Interviewer: The target is a bacterial glucose 1-dehydrogenase: MSTPLSELFDLTGRVAIVTGGATGIGRQMADALAEAGADLVLCARDGERCAAAAAELADAHGVRAVGAACDTRDQTQVQAVVDRAVAEFGRIDVLVNNAGTTWAAPPEEMPLTGWQKVIDVNLTGVFLFAQAAGRVMLAQGAGRIVNIASIMAMRGAPAESIDAIAYNASKGGVVTFTQDLACKWASRGVNVNAIAPGWFPSIMSDKVFAERKEVILDRIPLGRFGSESDLKGAIVFLSSSASSFVTGHTLVVDGGQLAQ

The starting design is an 87-residue minibinder: RRRRRRELGILDNDDADDVAVRFDQDGDDAEAEAWLEDDDEELDVEVEFDDGDWIITIHPEDPDDDDLVLTISRRNGETYATQERVR

Computed backbone of the complex, before any changes:
Amino acid sequence: MSTPLSELFDLTGRVAIVTGGATGIGRQMADALAEAGADLVLCARDGERCAAAAAELADAHGVRAVGAACDTRDQTQVQAVVDRAVAEFGRIDVLVNNAGTTWAAPPEEMPLTGWQKVIDVNLTGVFLFAQAAGRVMLAQGAGRIVNIASIMAMRGAPAESIDAIAYNASKGGVVTFTQDLACKWASRGVNVNAIAPGWFPSIMSDKVFAERKEVILDRIPLGRFGSESDLKGAIVFLSSSASSFVTGHTLVVDGGQLAQ
Amino acid sequence: RRRRRRELGILDNDDADDVAVRFDQDGDDAEAEAWLEDDDEELDVEVEFDDGDWIITIHPEDPDDDDLVLTISRRNGETYATQERVR
Repeated sequence: MSTPLSELFDLTGRVAIVTGGATGIGRQMADALAEAGADLVLCARDGERCAAAAAELADAHGVRAVGAACDTRDQTQVQAVVDRAVAEFGRIDVLVNNAGTTWAAPPEEMPLTGWQKVIDVNLTGVFLFAQAAGRVMLAQGAGRIVNIASIMAMRGAPAESIDAIAYNASKGGVVTFTQDLACKWASRGVNVNAIAPGWFPSIMSDKVFAERKEVILDRIPLGRFGSESDLKGAIVFLSSSASSFVTGHTLVVDGGQLAQ
Repeated sequence: RRRRRRELGILDNDDADDVAVRFDQDGDDAEAEAWLEDDDEELDVEVEFDDGDWIITIHPEDPDDDDLVLTISRRNGETYATQERVR
């Protein structure tokens, strides 16, 4: 009677769009989805990098993958990616809203232009993509949206930490957006969840936090930063039938940092 | 009396990786560092103060490409950050 466990995690025949999917944790999650059998559409502002990443993942995992240029702040470009996914693959099963940016400055000195850019990319862009891909999912009667939040969505940071109030506010918005959209679309077969990553190394974090790495590590109970394997289970779980009774949830992947 | 000010921004770059810029000010001294966001290639940067503005000029690796200029201003108690491309 029950579905076999391996079948619950199998994404063969599914199509996933991953924003910001050419680099960083977006690439790591795209790799995991392809390993589970999904065909991919990767997008980011650098279309050539997306096409190269797509070709590498297609070759590595024996799936189909395409890359496209997209500024997620631009509704027309967002729609073009969704239209291409339908034209190439005939369906959209998974959307991973991972594209993001930052602007850091003391709160009292934060330029409105920096604040607005962060809101536009991290929150407005999530809405635009969820809306466009979601229309396809609603017509199908099935879909999964996974929004990438942050542990910074959940708590304030100490005064001596990075001054990223716009980023933190935007990621808090993603959590609430996820909850409400899940409620609105559940009866129509679309699950909406979030992942809140902790500290995963990147070029940005290496340059910004070089002098603070040991302090940050001391605040992580597992004693290490996230690795390239640490998001694989989370993204496949939330993108597959294994999470069919999970919606509106934010899954924290942070080595225990928020638990304390 | 003067506080250290740290600012980090991601600047759009039309045909290449976006540019991350870090600006640090300590009193009358300031410095900046710039790099390609998704590639750790550091870019040449100049910082100058002109008529109340800090002007951060980022030189692309290809000398035929336009410079990226970030201007940080404080006017009437408000802070502005503007970006432009300059030939």

Where do they meet?

Designer: The binder's first strand pairs with a target strand formed by T102, W103 and A104. Nearby, the target presents helical residues K117, M204, K207 and V208, and charged loop residues including R45, R73 and E109. Every structure and outcome here is a computational prediction, with no experiment behind it.

Interviewer: What happens with E7->L and G9->M in that first strand, plus N13->D in the following loop?

Designer: Predicted binding is about the same, so the start remains our baseline, the design each variant builds on. L7 still rests against target W103 and A105 but loses glutamate's hydrogen bond to W103. M9 gains packing against W103, and D13 makes a backbone hydrogen bond to target R45. Gains and losses may cancel.

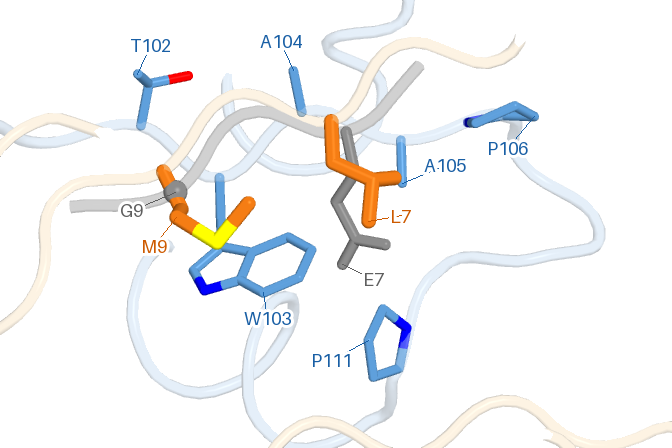
E7->L and G9->M near target W103 and A105, with old side chains gray, new ones orange and target residues blue. The close-ups each come from a single predicted structure, whose polar contacts are dashed; a bond that most other predictions lack is treated as absent in the text.

Interviewer: How about D12->I and D17->A in the loop, with W35->Y in the third strand?

Designer: That variant is far less likely to bind, by the model, and has no reliable placement on the target. In the baseline, D12 forms salt bridges with target R45, R73 and K117, D17 pairs with R49, and W35 lies against K207. Removing acids from such a basic patch is a plausible cause, though no mutation is isolated.

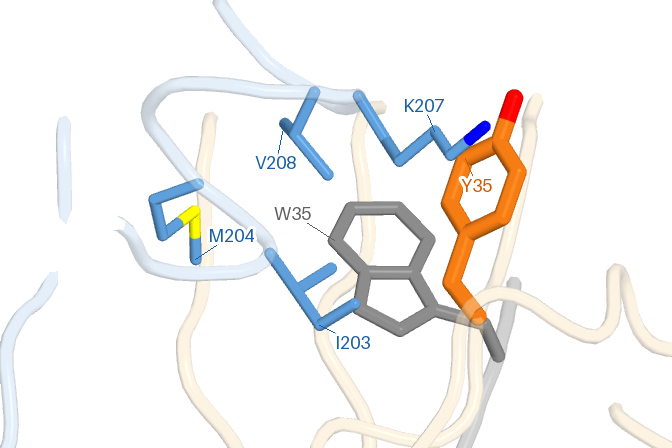
W35->Y beside target M204, K207 and V208.

Interviewer: And L8->F in the first strand, with Q83->E in the seventh?

Designer: The pair is predicted to stabilize the complex, and both enter the baseline. F8 keeps the backbone hydrogen bond to target A104 and the packing against M204 and V208, while its larger ring also reaches T102. Q83 has no steady partner, whereas E83 forms a salt bridge with target K117. Either could account for the gain.

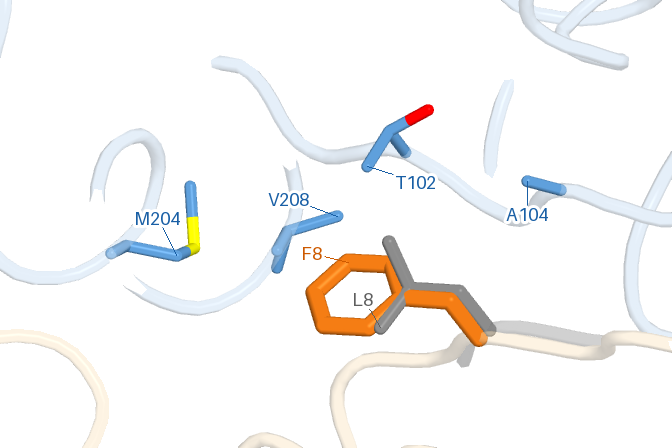
L8->F among target T102, A104, M204 and V208.

Interviewer: What comes of E7->D together with the loop mutation E37->K?

Designer: Predicted binding is much weaker, and no dependable bound structure emerges. The shorter aspartate might miss E7's hydrogen bond to target W103. E37 only grazes target M204, but reversing its charge could be unfavorable near K207. Both explanations are tentative.

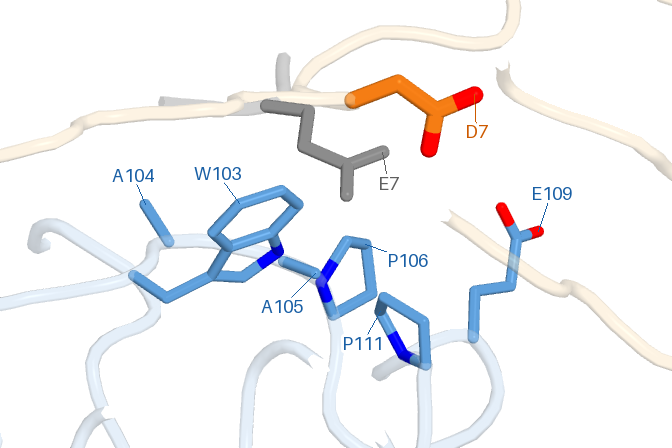
E7->D near target W103, A105 and E109.

Interviewer: Suppose we take R5->L in the first strand, with D17->E.

Designer: The variant is predicted to bind about equally well, and the baseline stays. L5 trades a salt bridge with target E109 for packing against P106 and E109. E17 keeps the bridge to target R49 without crowding the like-charged D46. That relief and the added packing may offset the lost bridge.

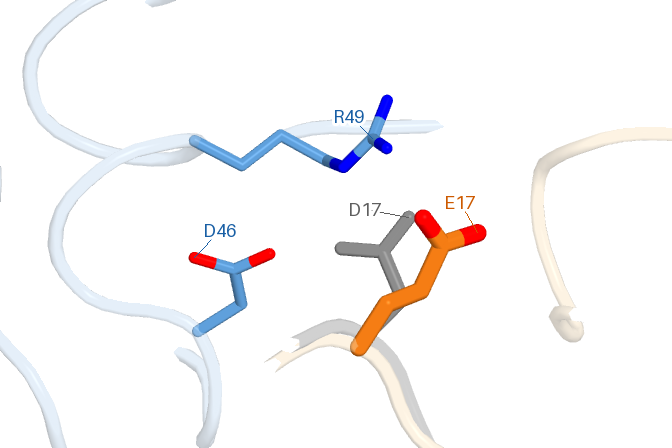
D17->E with target D46 and R49.

Interviewer: What do E7->F and G9->A do?

Designer: They make the design more likely to bind, by the model, and both are carried forward. F7 gives up a hydrogen bond to target W103 but lies against both W103 and A105. A9 adds a methyl group against W103, which also gains a hydrogen bond from binder E83 while losing contact with binder L11 and L70. Nonpolar cover probably suits the broad tryptophan ring, though the mutations share the credit.

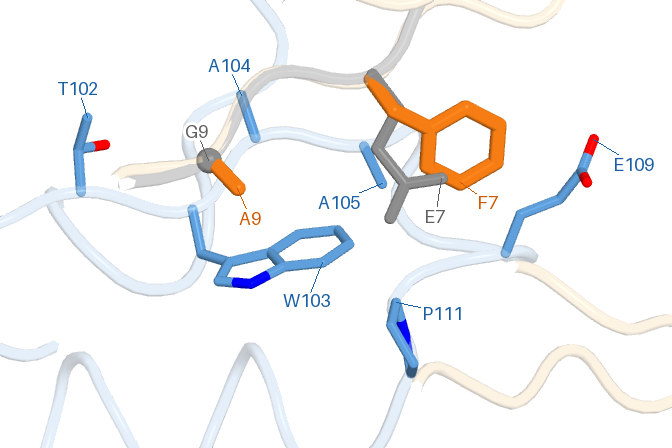
E7->F and G9->A around target T102, W103 and A105.

Interviewer: From there, what about F7->Y and E37->V?

Designer: Predicted binding hardly moves, so neither is kept. Y7 preserves the ring's packing and adds a hydrogen bond to target E109. V37 only brushes target I203 and M204, whereas E37 now sits against M204. The extra hydrogen bond brings no net benefit in this pairing.

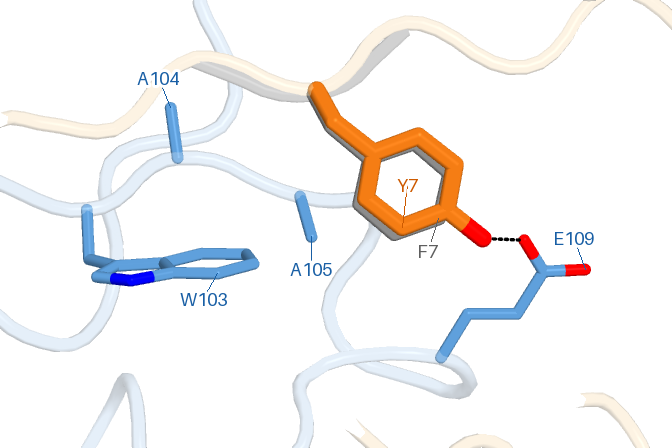
F7->Y beside target W103, A105 and E109.

Interviewer: How does A9->K with E83->D fare?

Designer: It is predicted to bind far worse. K9 still touches target W103, but D83 loses glutamate's hydrogen bond to W103 and its salt bridge with K117. Aspartate apparently has the charge without the reach. A lysine in alanine's small space may add to the cost.

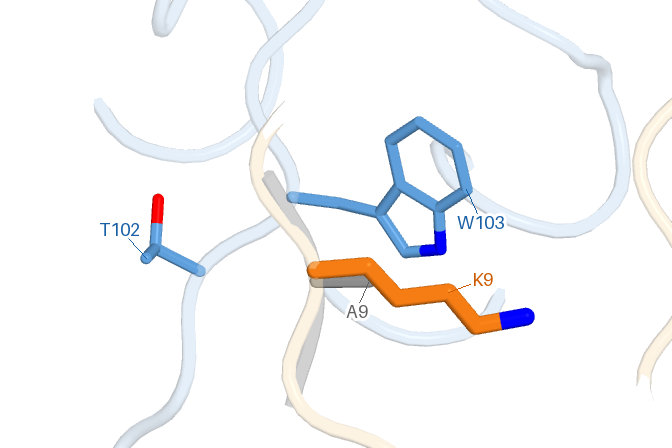
A9->K next to target T102 and W103.

Interviewer: And R5->G, A9->I and E83->K together?

Designer: They are predicted to destabilize the complex severely. G5 has no side chain to pair with target E109. K83 loses the links to target W103 and K117, and now shares K117's charge. I9 maintains contact with W103, so the lost polar interactions seem the likelier explanation.

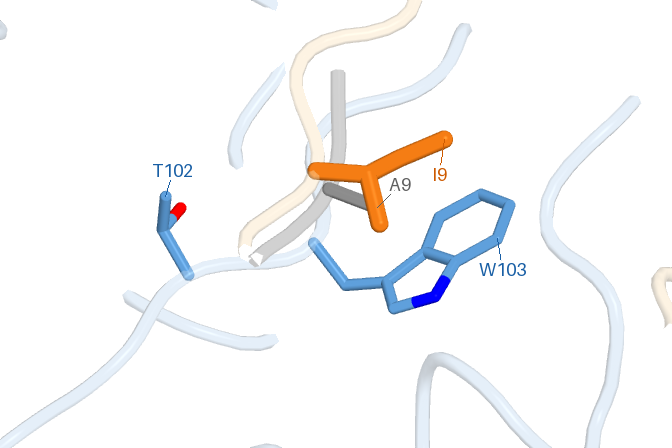
A9->I alongside target T102 and W103.

Interviewer: What about the neighboring loop mutations D38->P and D40->E?

Designer: Predicted binding is weaker. P38 contacts target T23 and R49 but cannot reproduce aspartate's hydrogen bond to T23. The longer E40 settles against target I203 instead of forming a salt bridge with K207. The new packing seems not to repay those losses.

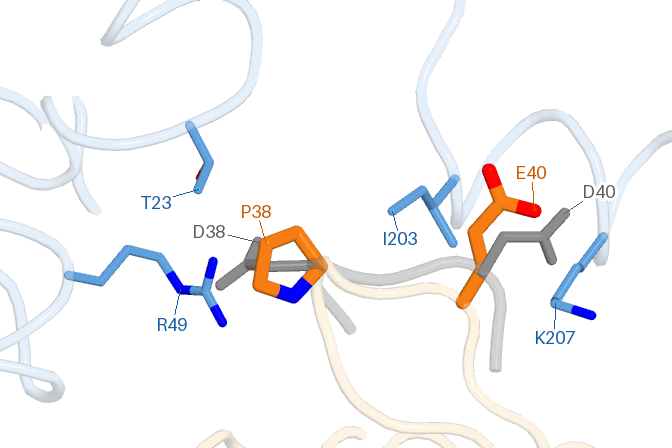
D38->P and D40->E with target T23, R49, I203 and K207.

Interviewer: Take D12->Q and E37->I, with T79->Y in the seventh strand.

Designer: By the model, binding becomes much less likely. Q12 stays against target R45 and K117 and hydrogen-bonds to R73, but a neutral amide cannot keep the salt bridges. Y79 loses threonine's hydrogen bond to target E109, while I37 retains contact with M204. I suspect the missing charge, which also fits the variant containing D12->I.

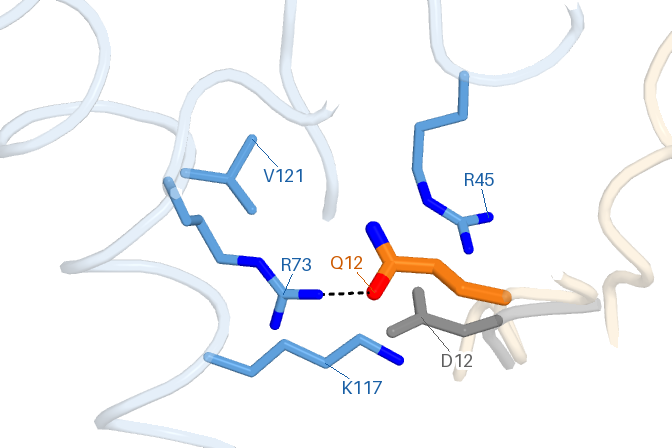
D12->Q amid target R45, R73 and K117.

Interviewer: Back in the first strand, what follows from R6->L and I10->Y?

Designer: The design is predicted to bind worse. Binder position 6 only skims the target either way. Y10 adds packing against target T101 and T102 and a backbone hydrogen bond with T102, so the local contacts don't explain the decline. The cost may lie elsewhere: binder D14 loses its salt bridge with target R45, and binder E83 its hydrogen bond to W103.

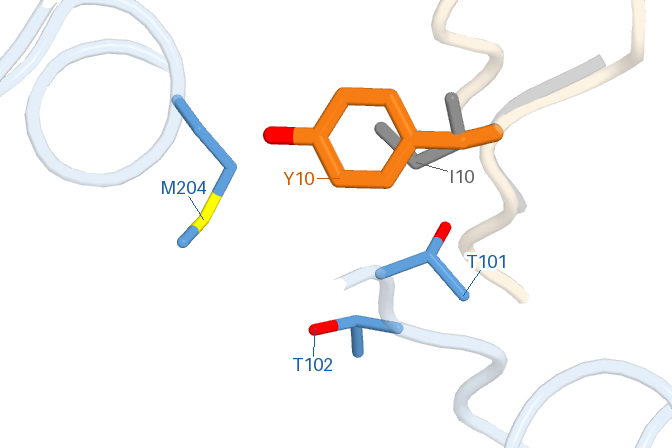
I10->Y near target T101, T102 and M204.

Interviewer: What of A9->F, I10->G and T79->G?

Designer: Predicted binding is far weaker, with no trustworthy arrangement of the complex. The glycines remove side chains that contact target M204 and E109, and they tend to loosen strands. F9 might also crowd target W103. These possibilities can't be separated here.

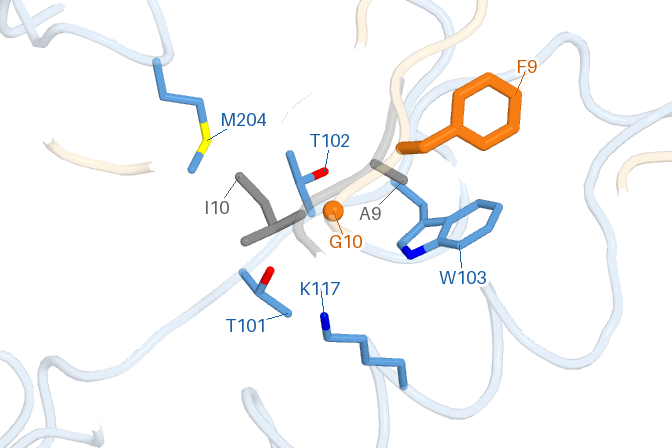
I10->G and A9->F by target T102, W103, K117 and M204.

Interviewer: How about D38->W, with L70->Y in the sixth strand?

Designer: That combination is predicted to destabilize the complex. W38 lies against target T23 and G24 but lacks the hydrogen bond to T23. Y70 gains contact with target W103, while binder E83 loses its hydrogen bond there. As with proline at position 38, extra packing may be a poor exchange for polar contacts.

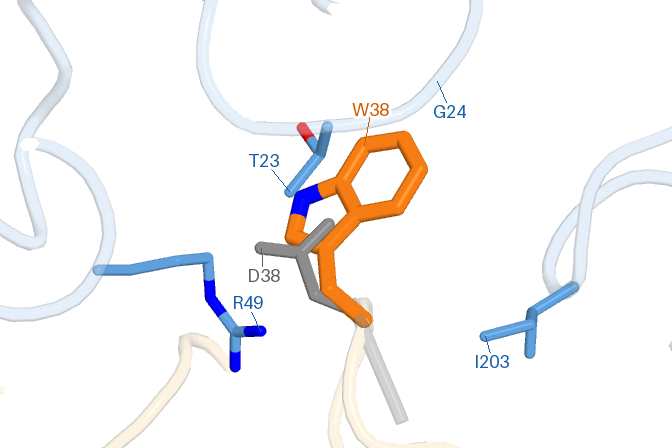
D38->W beside target T23, G24 and R49.

Interviewer: And D17->S and E37->P, with R85->Q in the seventh strand?

Designer: This variant is predicted to bind better and becomes the baseline. S17 gives up the salt bridge with target R49 but replaces a likely repulsion from D46 with a hydrogen bond. P37 still rests on target M204 and may stiffen its own loop. Binder position 85 has no steady contact before or after, and no mutation can be credited alone.

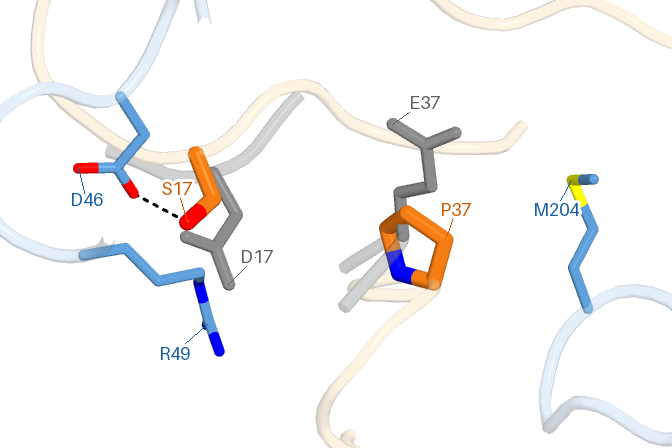
D17->S and E37->P with target D46, R49 and M204.

Interviewer: Which design comes out best overall?

Designer: That one, with predicted binding far stronger than the start's. It carries E7->F, L8->F, G9->A, D17->S, E37->P, Q83->E and R85->Q: RRRRRRFFAILDNDDASDVAVRFDQDGDDAEAEAWLPDDDEELDVEVEFDDGDWIITIHPEDPDDDDLVLTISRRNGETYATEEQVR

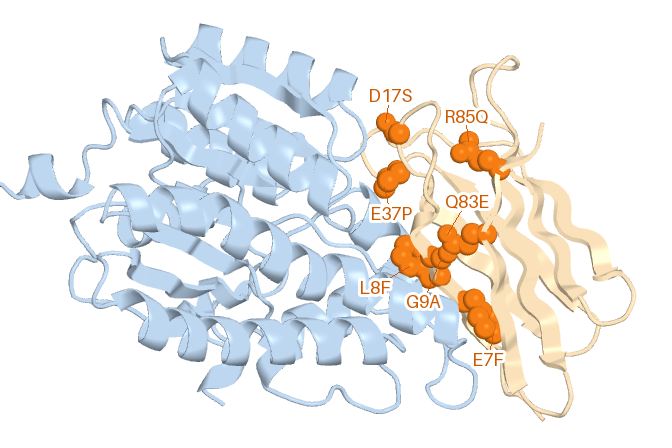
The final complex, with the target pale blue, the binder pale orange and side chains that differ from the start as orange spheres.

Interviewer: So what does this target want from a binder?

Designer: The predictions favor a nonpolar strand whose backbone pairs with target T102 and A104. On the binder, that means an aromatic ring at 7 and alanine at 9 against target W103, phenylalanine at 8 against M204 and V208, and isoleucine retained at 10.

Around that strand, they favor well-placed polar groups: binder D12 among target R45, R73 and K117, binder E83 reaching K117 and W103, and binder D38 and D40 meeting T23 and K207, respectively. Serine at 17 and proline at 37 fit too, though their separate contributions are unknown.

They argue against neutralizing binder position 12, shortening or reversing the acid at 83, introducing glycine into the strands, or trading the hydrogen bond at 38 for packing. Each warning is an inference from mutations made in combination.